Variants of a minibinder against a DUF1349 domain

A phenylalanine on one of the target's strands lay at the heart of the site, offering its ring amid valines, glutamines and histidines. The target was a DUF1349 domain-containing protein from Planctomycetia, and the binder was a 66-residue minibinder.

Target sequence: MSKPQRGGEPLELVGGPLGDLAFQWAGDRYHHQWRFAEQRASVSLLSVESDSETLWPLSPPLQQIHRQSFGDGREVIFGVGMAGRGHWSATFTLVPELKCWIVELACRAAVEPQDLVSTYRLQGQWTAAEEGAFRCDRGPSPLCVEAIGPGSTAELQADLLTIRPQQTAATATTQWAFRLRA

Starting binder: MIKKVFVIFFETPEGIKTYLFTFYEDGSRSKPVAIESEEEKKYYERIIKEAKEKGIDYEEYYIKLR

In silico complex, binder last:
């Protein structure tokens, strides 16, 4: 198998009303972004990534990804990667019949993680909704992002959205998840 | 030389699908391998055996299709 030395192939899933999810290689890992092009004003979520020297990065360090399609319209992207003493996986599932993306993250490390988080810079008018969820009005149907409980929390500070696990432990697999609904 | 192996067990209505991700010491990565054919199964077994023989840990993740 030929090996990529400094990059990875870009990958994009077209989600229609659910937005387009794009992965782009930058440095030693992928950045990813959802974009929603139906409004004159941009609406997007852009992952905030750390560099290779950060031991507990601002987002799971996705250094290899794989796409799997299904005949019923579901699409899944798996991602894996490493930083410091930790190992991460991520799953991005497009579920058209539920009109959402489901994102599930996991990390395992031999030491107690100092911080496990997914960080997104948001564009658009995002405001708090009920129960730790945030919405963006973009026409007839608002876009909502929410942590999937009980093991995950979400916070929005200015334009930075963070999703975190409630608890972490050394050697155990820690998981957190969120949903992006149209 | 292999630095790290990730294995994904993806549960689908049709059964478990297995995906192998290999990272090398020089910072390079193999393309992900879906383990379906006999050739791919032999490759998987060889990589896991090499990792165990050299004391290279691997991470397994179990994921359900939503």
């Amino acid at each position: 198998m030929s090996k990529p030395q400094r990059g990875g192939e870009p990958l994009e899933l077209v989600g229609g009303p659910l937005g387009d999810l794009a992965f782009q290689w930058a440095g030693d890992r992928y950045h990813h972004q959802w974009r929603f092009a139906e409004q004159r004003a941009s609406v997007s979520l852009l992952s905030v990534e750390s560099d290779s020297e950060t031991l507990w990065p601002l987002s799971p360090p996705l250094q290899q990804i794989h796409r799997q399609s299904f005949g019923d319209g579901r699409e899944v992207i798996f991602g894996v990667g490493m930083a410091g003493r930790g190992h991460w996986s991520a799953t991005f599932t497009l579920v058209p019949e539920l009109k959402c993306w489901i994102v599930e993250l996991a990390c395992r490390a031999a030491v107690e993680p100092q911080d496990l988080v997914s960080t997104y810079r948001l564009q658009g008018q995002w405001t708090a909704a009920e129960e730790g969820a945030f919405r963006c009005d973009r026409g007839p149907s608002p876009l909502c992002v929410e942590a999937i409980g009980p093991g995950s929390t979400a916070e929005l500070q200015a334009d930075l959205l963070t999703i975190r696990p409630q608890q972490t432990a050394a050697t155990a697999t820690t998981q957190w998840a969120f949903r992006l609904r149209a | 030389m292999i630095k790290k192996v990730f294995v994904i067990f993806f549960e689908t209505p049709e059964g478990i699908k297995t995906y192998l991700f290999t990272f090398y010491e020089d910072g390079s990565r193999s393309k992900p391998v879906a383990i379906e054919s006999e050739e791919e199964k032999k490759y998987y077994e060889r990589i896991i055996k090499e990792a165990k023989e050299k004391g290279i840990d691997y991470e397994e993740y179990y994921i359900k299709l939503r």

Every structure here, like every gain, loss or tie, was a computational estimate rather than a measurement. The starting binder met the target through three strands and nearby loops. Each variant was made from the current lead, the best design up to that point.

Should the binder carry K4E and R29N, the prediction ran, its affinity would fall steeply. Binder K4 had touched target M82 and hydrogen-bonded to H87, while binder R29 had lain against target W25 and bonded to the backbone of G7 and Q63. The variant could not be placed reliably, and the pair did not reveal each swap's share.

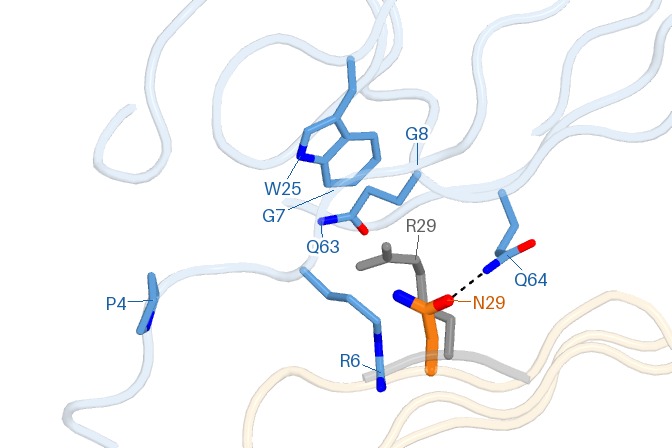
R29N near target G7, W25 and Q63, with the old side chain gray, the new one orange and target residues blue. The close-ups each come from a single predicted structure, whose polar contacts are dashed; the discussion ignores those that don't recur across predictions.

Versus the current lead, F23M was predicted to bind far worse. The ring, on the binder's second strand, had covered target Q63, V80 and M82. No dependable complex emerged with methionine, suggesting that a flexible hydrophobic chain could not replace a broad, rigid face here.

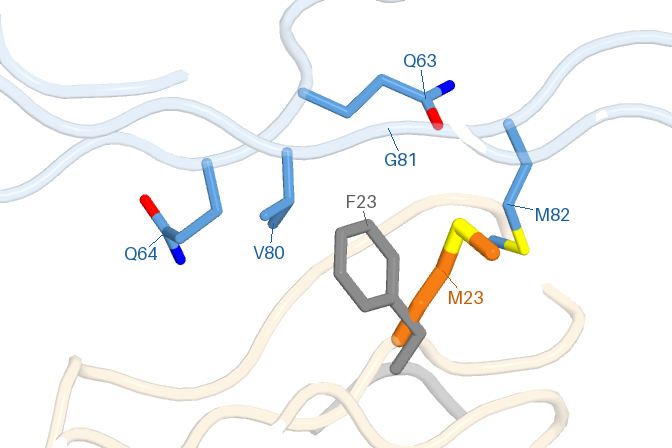
F23M, laid onto the earlier design's pose, beside target Q63, V80 and M82.

The binder was altered by Y19S, and its modelled grip loosened greatly. This second-strand tyrosine had rested on target H66 and F78 and hydrogen-bonded to Q68. Serine keeps a hydroxyl but probably lacked the reach for either job, and the binding mode became uncertain.

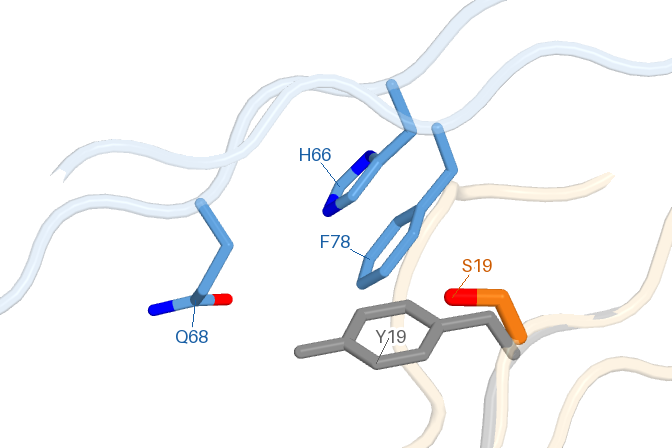
Y19S, overlaid on the earlier design's pose, with target H66, Q68 and F78.

Following F21S and P32N, the binder was expected to bind much more weakly. Its strand residue F21 and loop residue P32 had both met target Q64 and H66, with F21 also reaching V80. Polar replacements plausibly removed that nonpolar cover, though no trustworthy structure remained to show it.

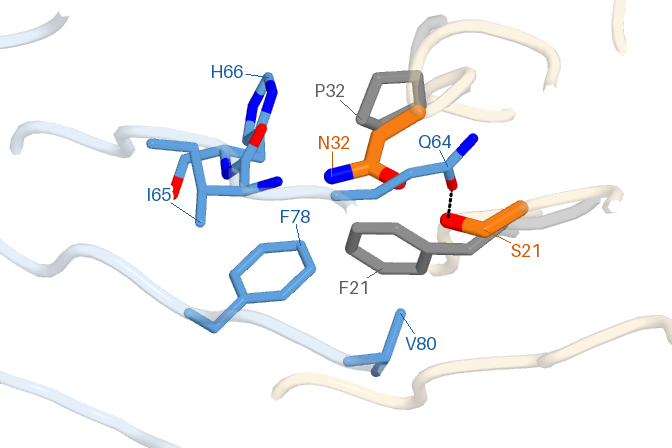
F21S and P32N around target Q64, H66 and V80.

With F21A alone, computed affinity fell sharply. A methyl group probably could not fill the ring's space over target Q64, H66 and V80, and the binder found no settled position. Losing this ring was thus damaging even with binder P32 intact.

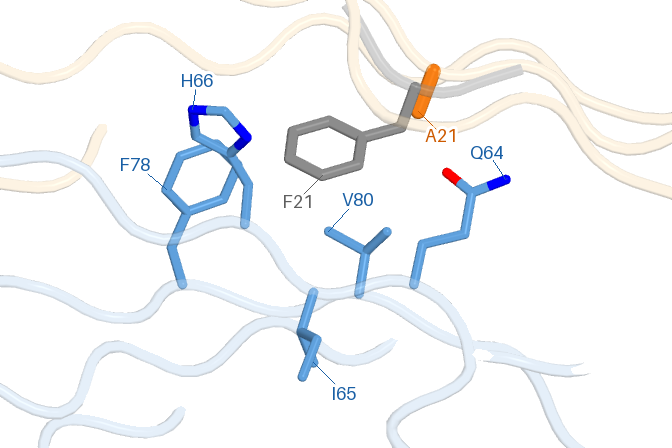
F21A facing target Q64, H66 and V80.

Against the current lead, T12M with P32V was predicted to bind about equally well. In the binder's loops, M12 kept the contact with target F70 and added Q68, while V32 met target Q64 and H66 as proline had. Binder K17 also gained a hydrogen bond to target Q68. The extra contacts brought no clear benefit, and neither swap was kept.

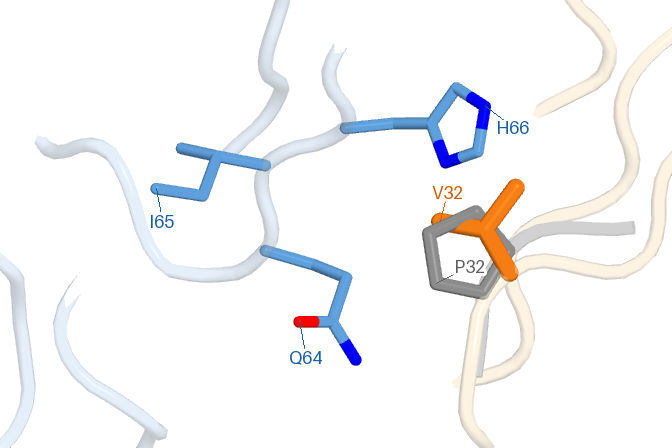
P32V next to target Q64, I65 and H66.

The binder received R29Y, which greatly loosened its predicted hold. Tyrosine touched target Q64 and made a main-chain hydrogen bond with Q5, but gave up arginine's contact with W25 and its bonds to the G7 and Q63 backbone. Binder S30 and P32 also lost their contacts with target Q64. Arginine's branched hydrogen-bond donor group may have anchored this whole loop.

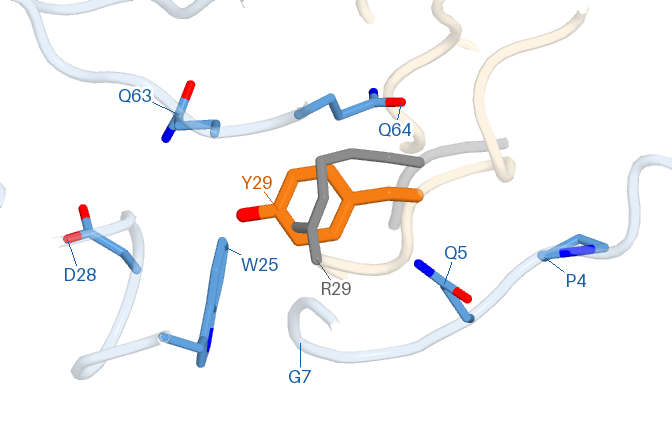
R29Y among target Q5, G7, W25, Q63 and Q64.

Following F6Y, modelled binding was weaker. The binder's first-strand phenylalanine had sat against target V80, G81, M82 and H87. Tyrosine retained most of that packing and added hydrogen bonds to H87 and the G81 backbone, so the contacts did not explain the loss. Burying a hydroxyl may have cost more than those bonds repaid.

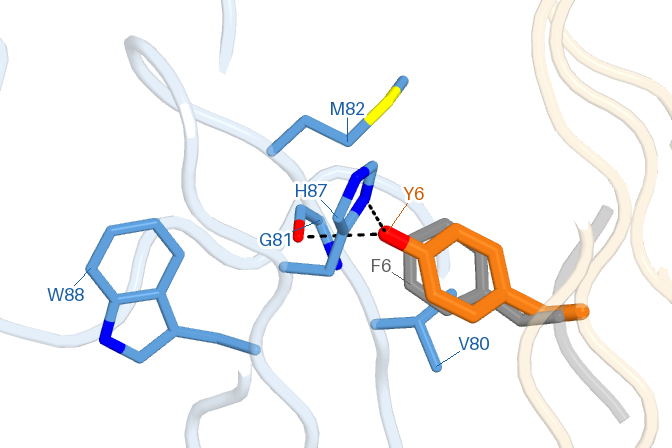
F6Y beside target V80, G81, M82 and H87.

Should the binder carry only R29N, its affinity was expected to drop steeply. No reliable arrangement was found, even with binder K4 in place. Asparagine can donate hydrogen bonds, but was probably too short to lie along target W25 and reach the backbone of G7 and Q63.

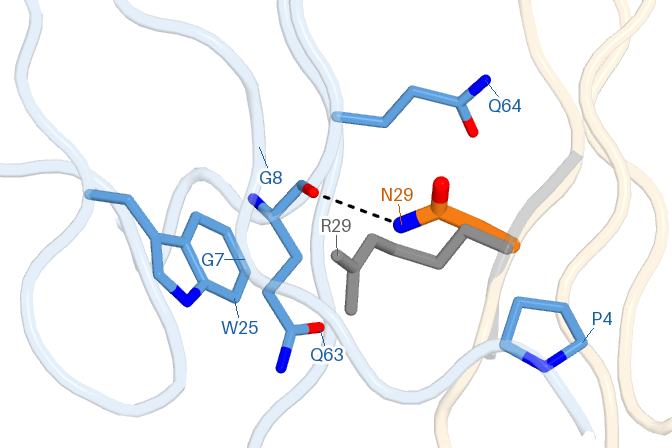
R29N with target G7, W25, Q63 and Q64.

Compared with the current lead, I8E was computed to bind far worse. The isoleucine, on the binder's first strand, had leaned on target F78. Glutamate gave no credible complex, presumably because a charge shielded from water by that ring is costly.

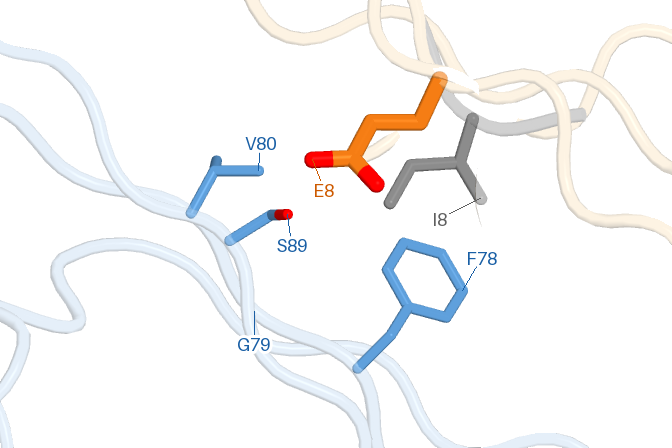
I8E near target F78, V80 and S89.

The binder was changed by K4Q and P13Y, and its predicted grip slackened severely. Binder K4 had engaged target M82 and H87, whereas binder P13 had no steady partner. With the variant's placement unresolved, the cause could have been the lost lysine, a loop deprived of proline's rigidity, or both.

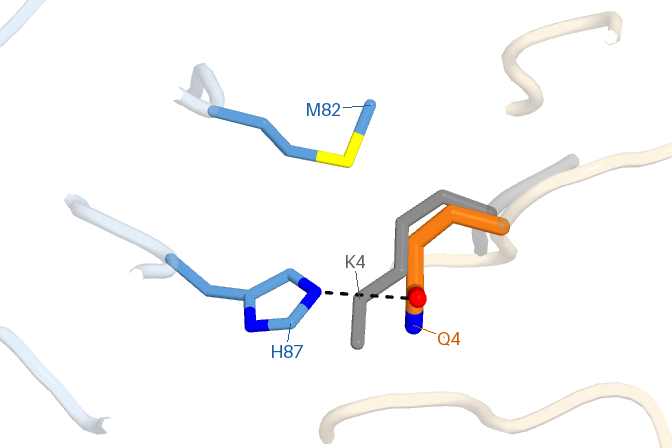
K4Q beside target M82 and H87.

After F23M and R29S, the binder bound much more weakly in the prediction. The swaps removed the ring over target V80 and M82 and the arginine at target W25 and Q63, leaving no well-defined complex. F23M had already been damaging alone, so serine's own effect could not be read.

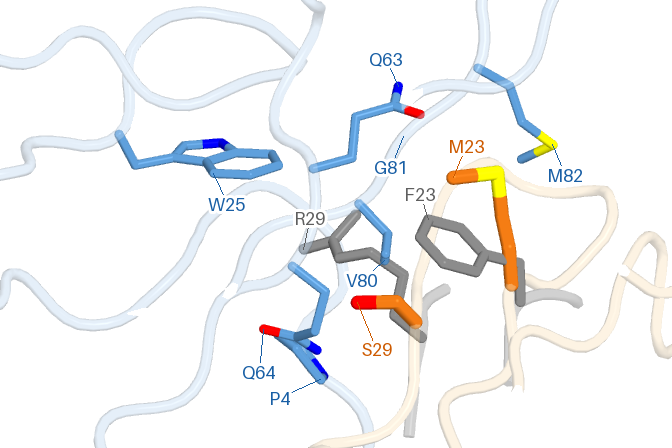
F23M and R29S, laid onto the earlier design's pose, with target W25, Q63, V80 and M82.

With I8M and K31F in the binder, expected affinity fell a long way. Binder I8 had rested against target F78, while binder K31, in a loop, had only grazed target Q64. The variant could not be positioned with any certainty. Methionine may have supported the strand less well than branched isoleucine, or the new ring may have disturbed the loop, but neither swap was tested alone.

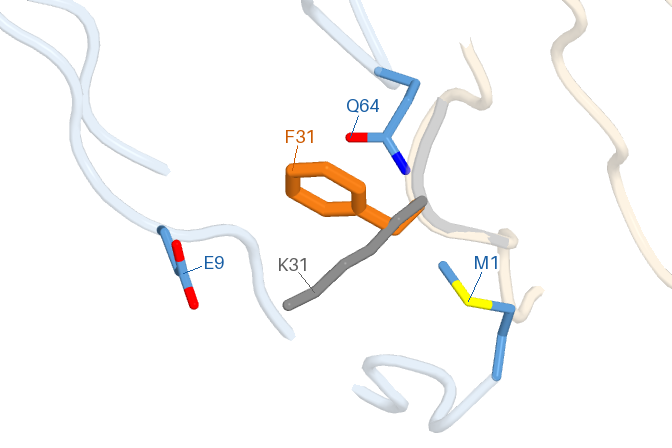
K31F, overlaid on the earlier design's pose, near target M1, E9 and Q64.

Versus the current lead, still the starting design, E59K was predicted to bind far worse. This glutamate on the binder's third strand had touched target H87 and formed a salt bridge with R108. Lysine likely turned attraction into repulsion, and no convincing bound structure resulted.

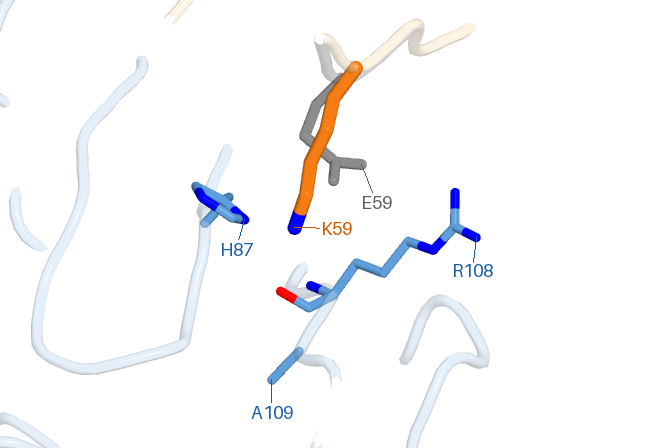
E59K, laid onto the earlier design's pose, beside target H87 and R108.

The binder was altered by S30A and I63Y, and its modelled grip tightened greatly. On the binder's third strand, I63 had touched only target T91. Tyrosine spread across target S89, T91 and E104 and hydrogen-bonded to both the side chain and backbone of S89. In the loop, binder A30 merely brushed target Q64, without serine's main-chain hydrogen bond. Binder Y19 also gained packing against target Q68, and binder R29 shifted its packing from target Q63 to Q64. A ring tipped with a hydroxyl plausibly suited the polar patch around S89, though no variant separated the two swaps. Both were carried forward in the new lead.

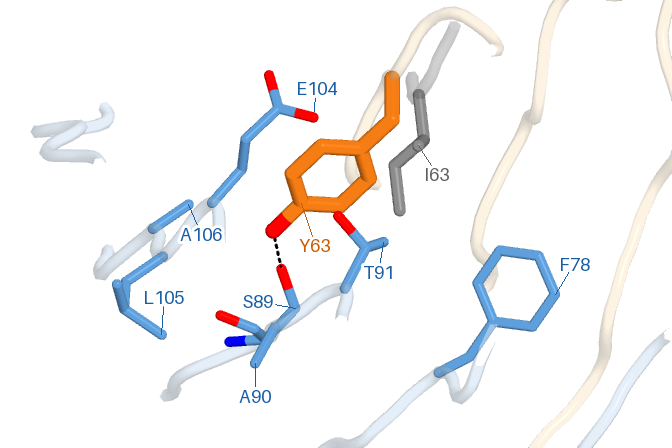
I63Y among target S89, T91, E104 and A106.

Following F21W, this binder was expected to bind much more weakly. In the current lead, binder F21 had fitted against target Q64, I65, H66 and V80. Tryptophan left the complex ill-defined, perhaps because its double ring was too large for the space. Together with the alanine result, this suggested a position with a narrow size preference, and phenylalanine stayed.

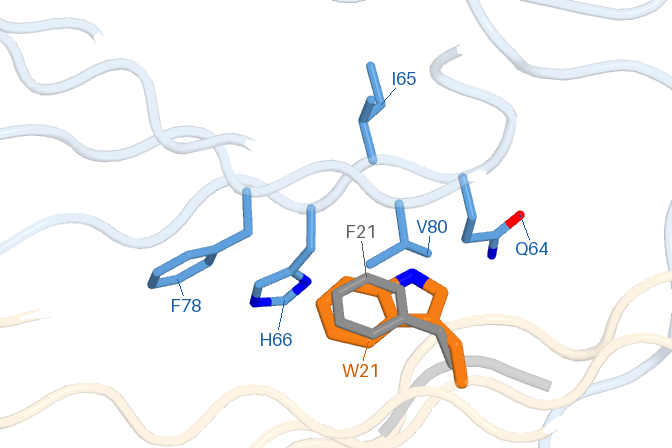
F21W facing target Q64, I65, H66 and V80.

Should the current lead carry F6M, the prediction ran, its affinity would rise. Methionine kept the contacts with target V80 and H87 but dropped those with G81 and M82, while binder Y63 gained one with target A90. These changes did not clearly explain the gain. A flexible nonpolar chain may have let the binder settle better, without the hydroxyl that tyrosine had brought here. The swap was kept.

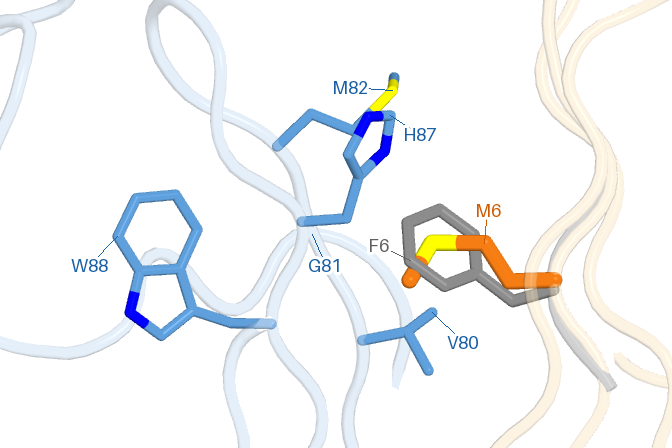
F6M beside target V80, G81, M82 and H87.

The best design overall carried F6M, S30A and I63Y. It was predicted to bind far better than the start, with a confidently modelled interface.

Final binder: MIKKVMVIFFETPEGIKTYLFTFYEDGSRAKPVAIESEEEKKYYERIIKEAKEKGIDYEEYYYKLR

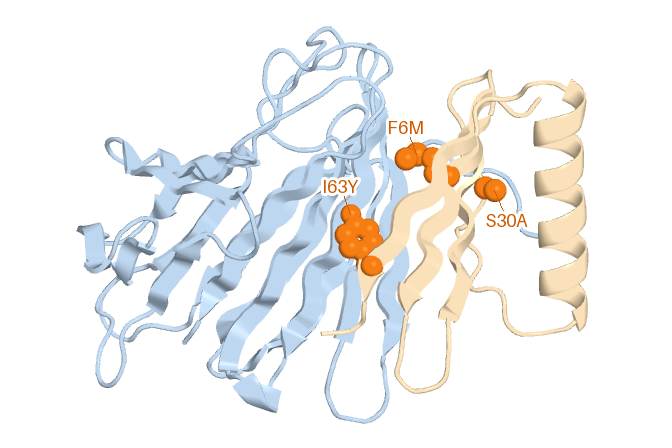
The whole final complex, with the target pale blue, the binder pale orange and the side chains that differ from the start as orange spheres.

For this target, the predictions favored a binder that laid nonpolar and aromatic side chains over target F78, V80 and M82 and the neighboring Q64 and H66. Binder I8, Y19, F21 and F23 supplied much of that cover, and at binder position 6 methionine did better than phenylalanine. Around this core they favored polar anchors, namely binder R29 against target W25 and the nearby backbone, and binder E59 paired with target R108. Binder Y63 over target S89 and T91 was favored in company with A30. Binder K4 at target H87 seemed worth keeping, although it was only changed in pairs, while binder positions 12 and 32 tolerated a joint nonpolar swap. On the binder, the predictions argued against shrinking Y19, shrinking or enlarging F21, trading F23 for methionine, replacing R29, adding a hydroxyl to the ring at position 6, putting a negative charge at position 8, or reversing the charge at position 59.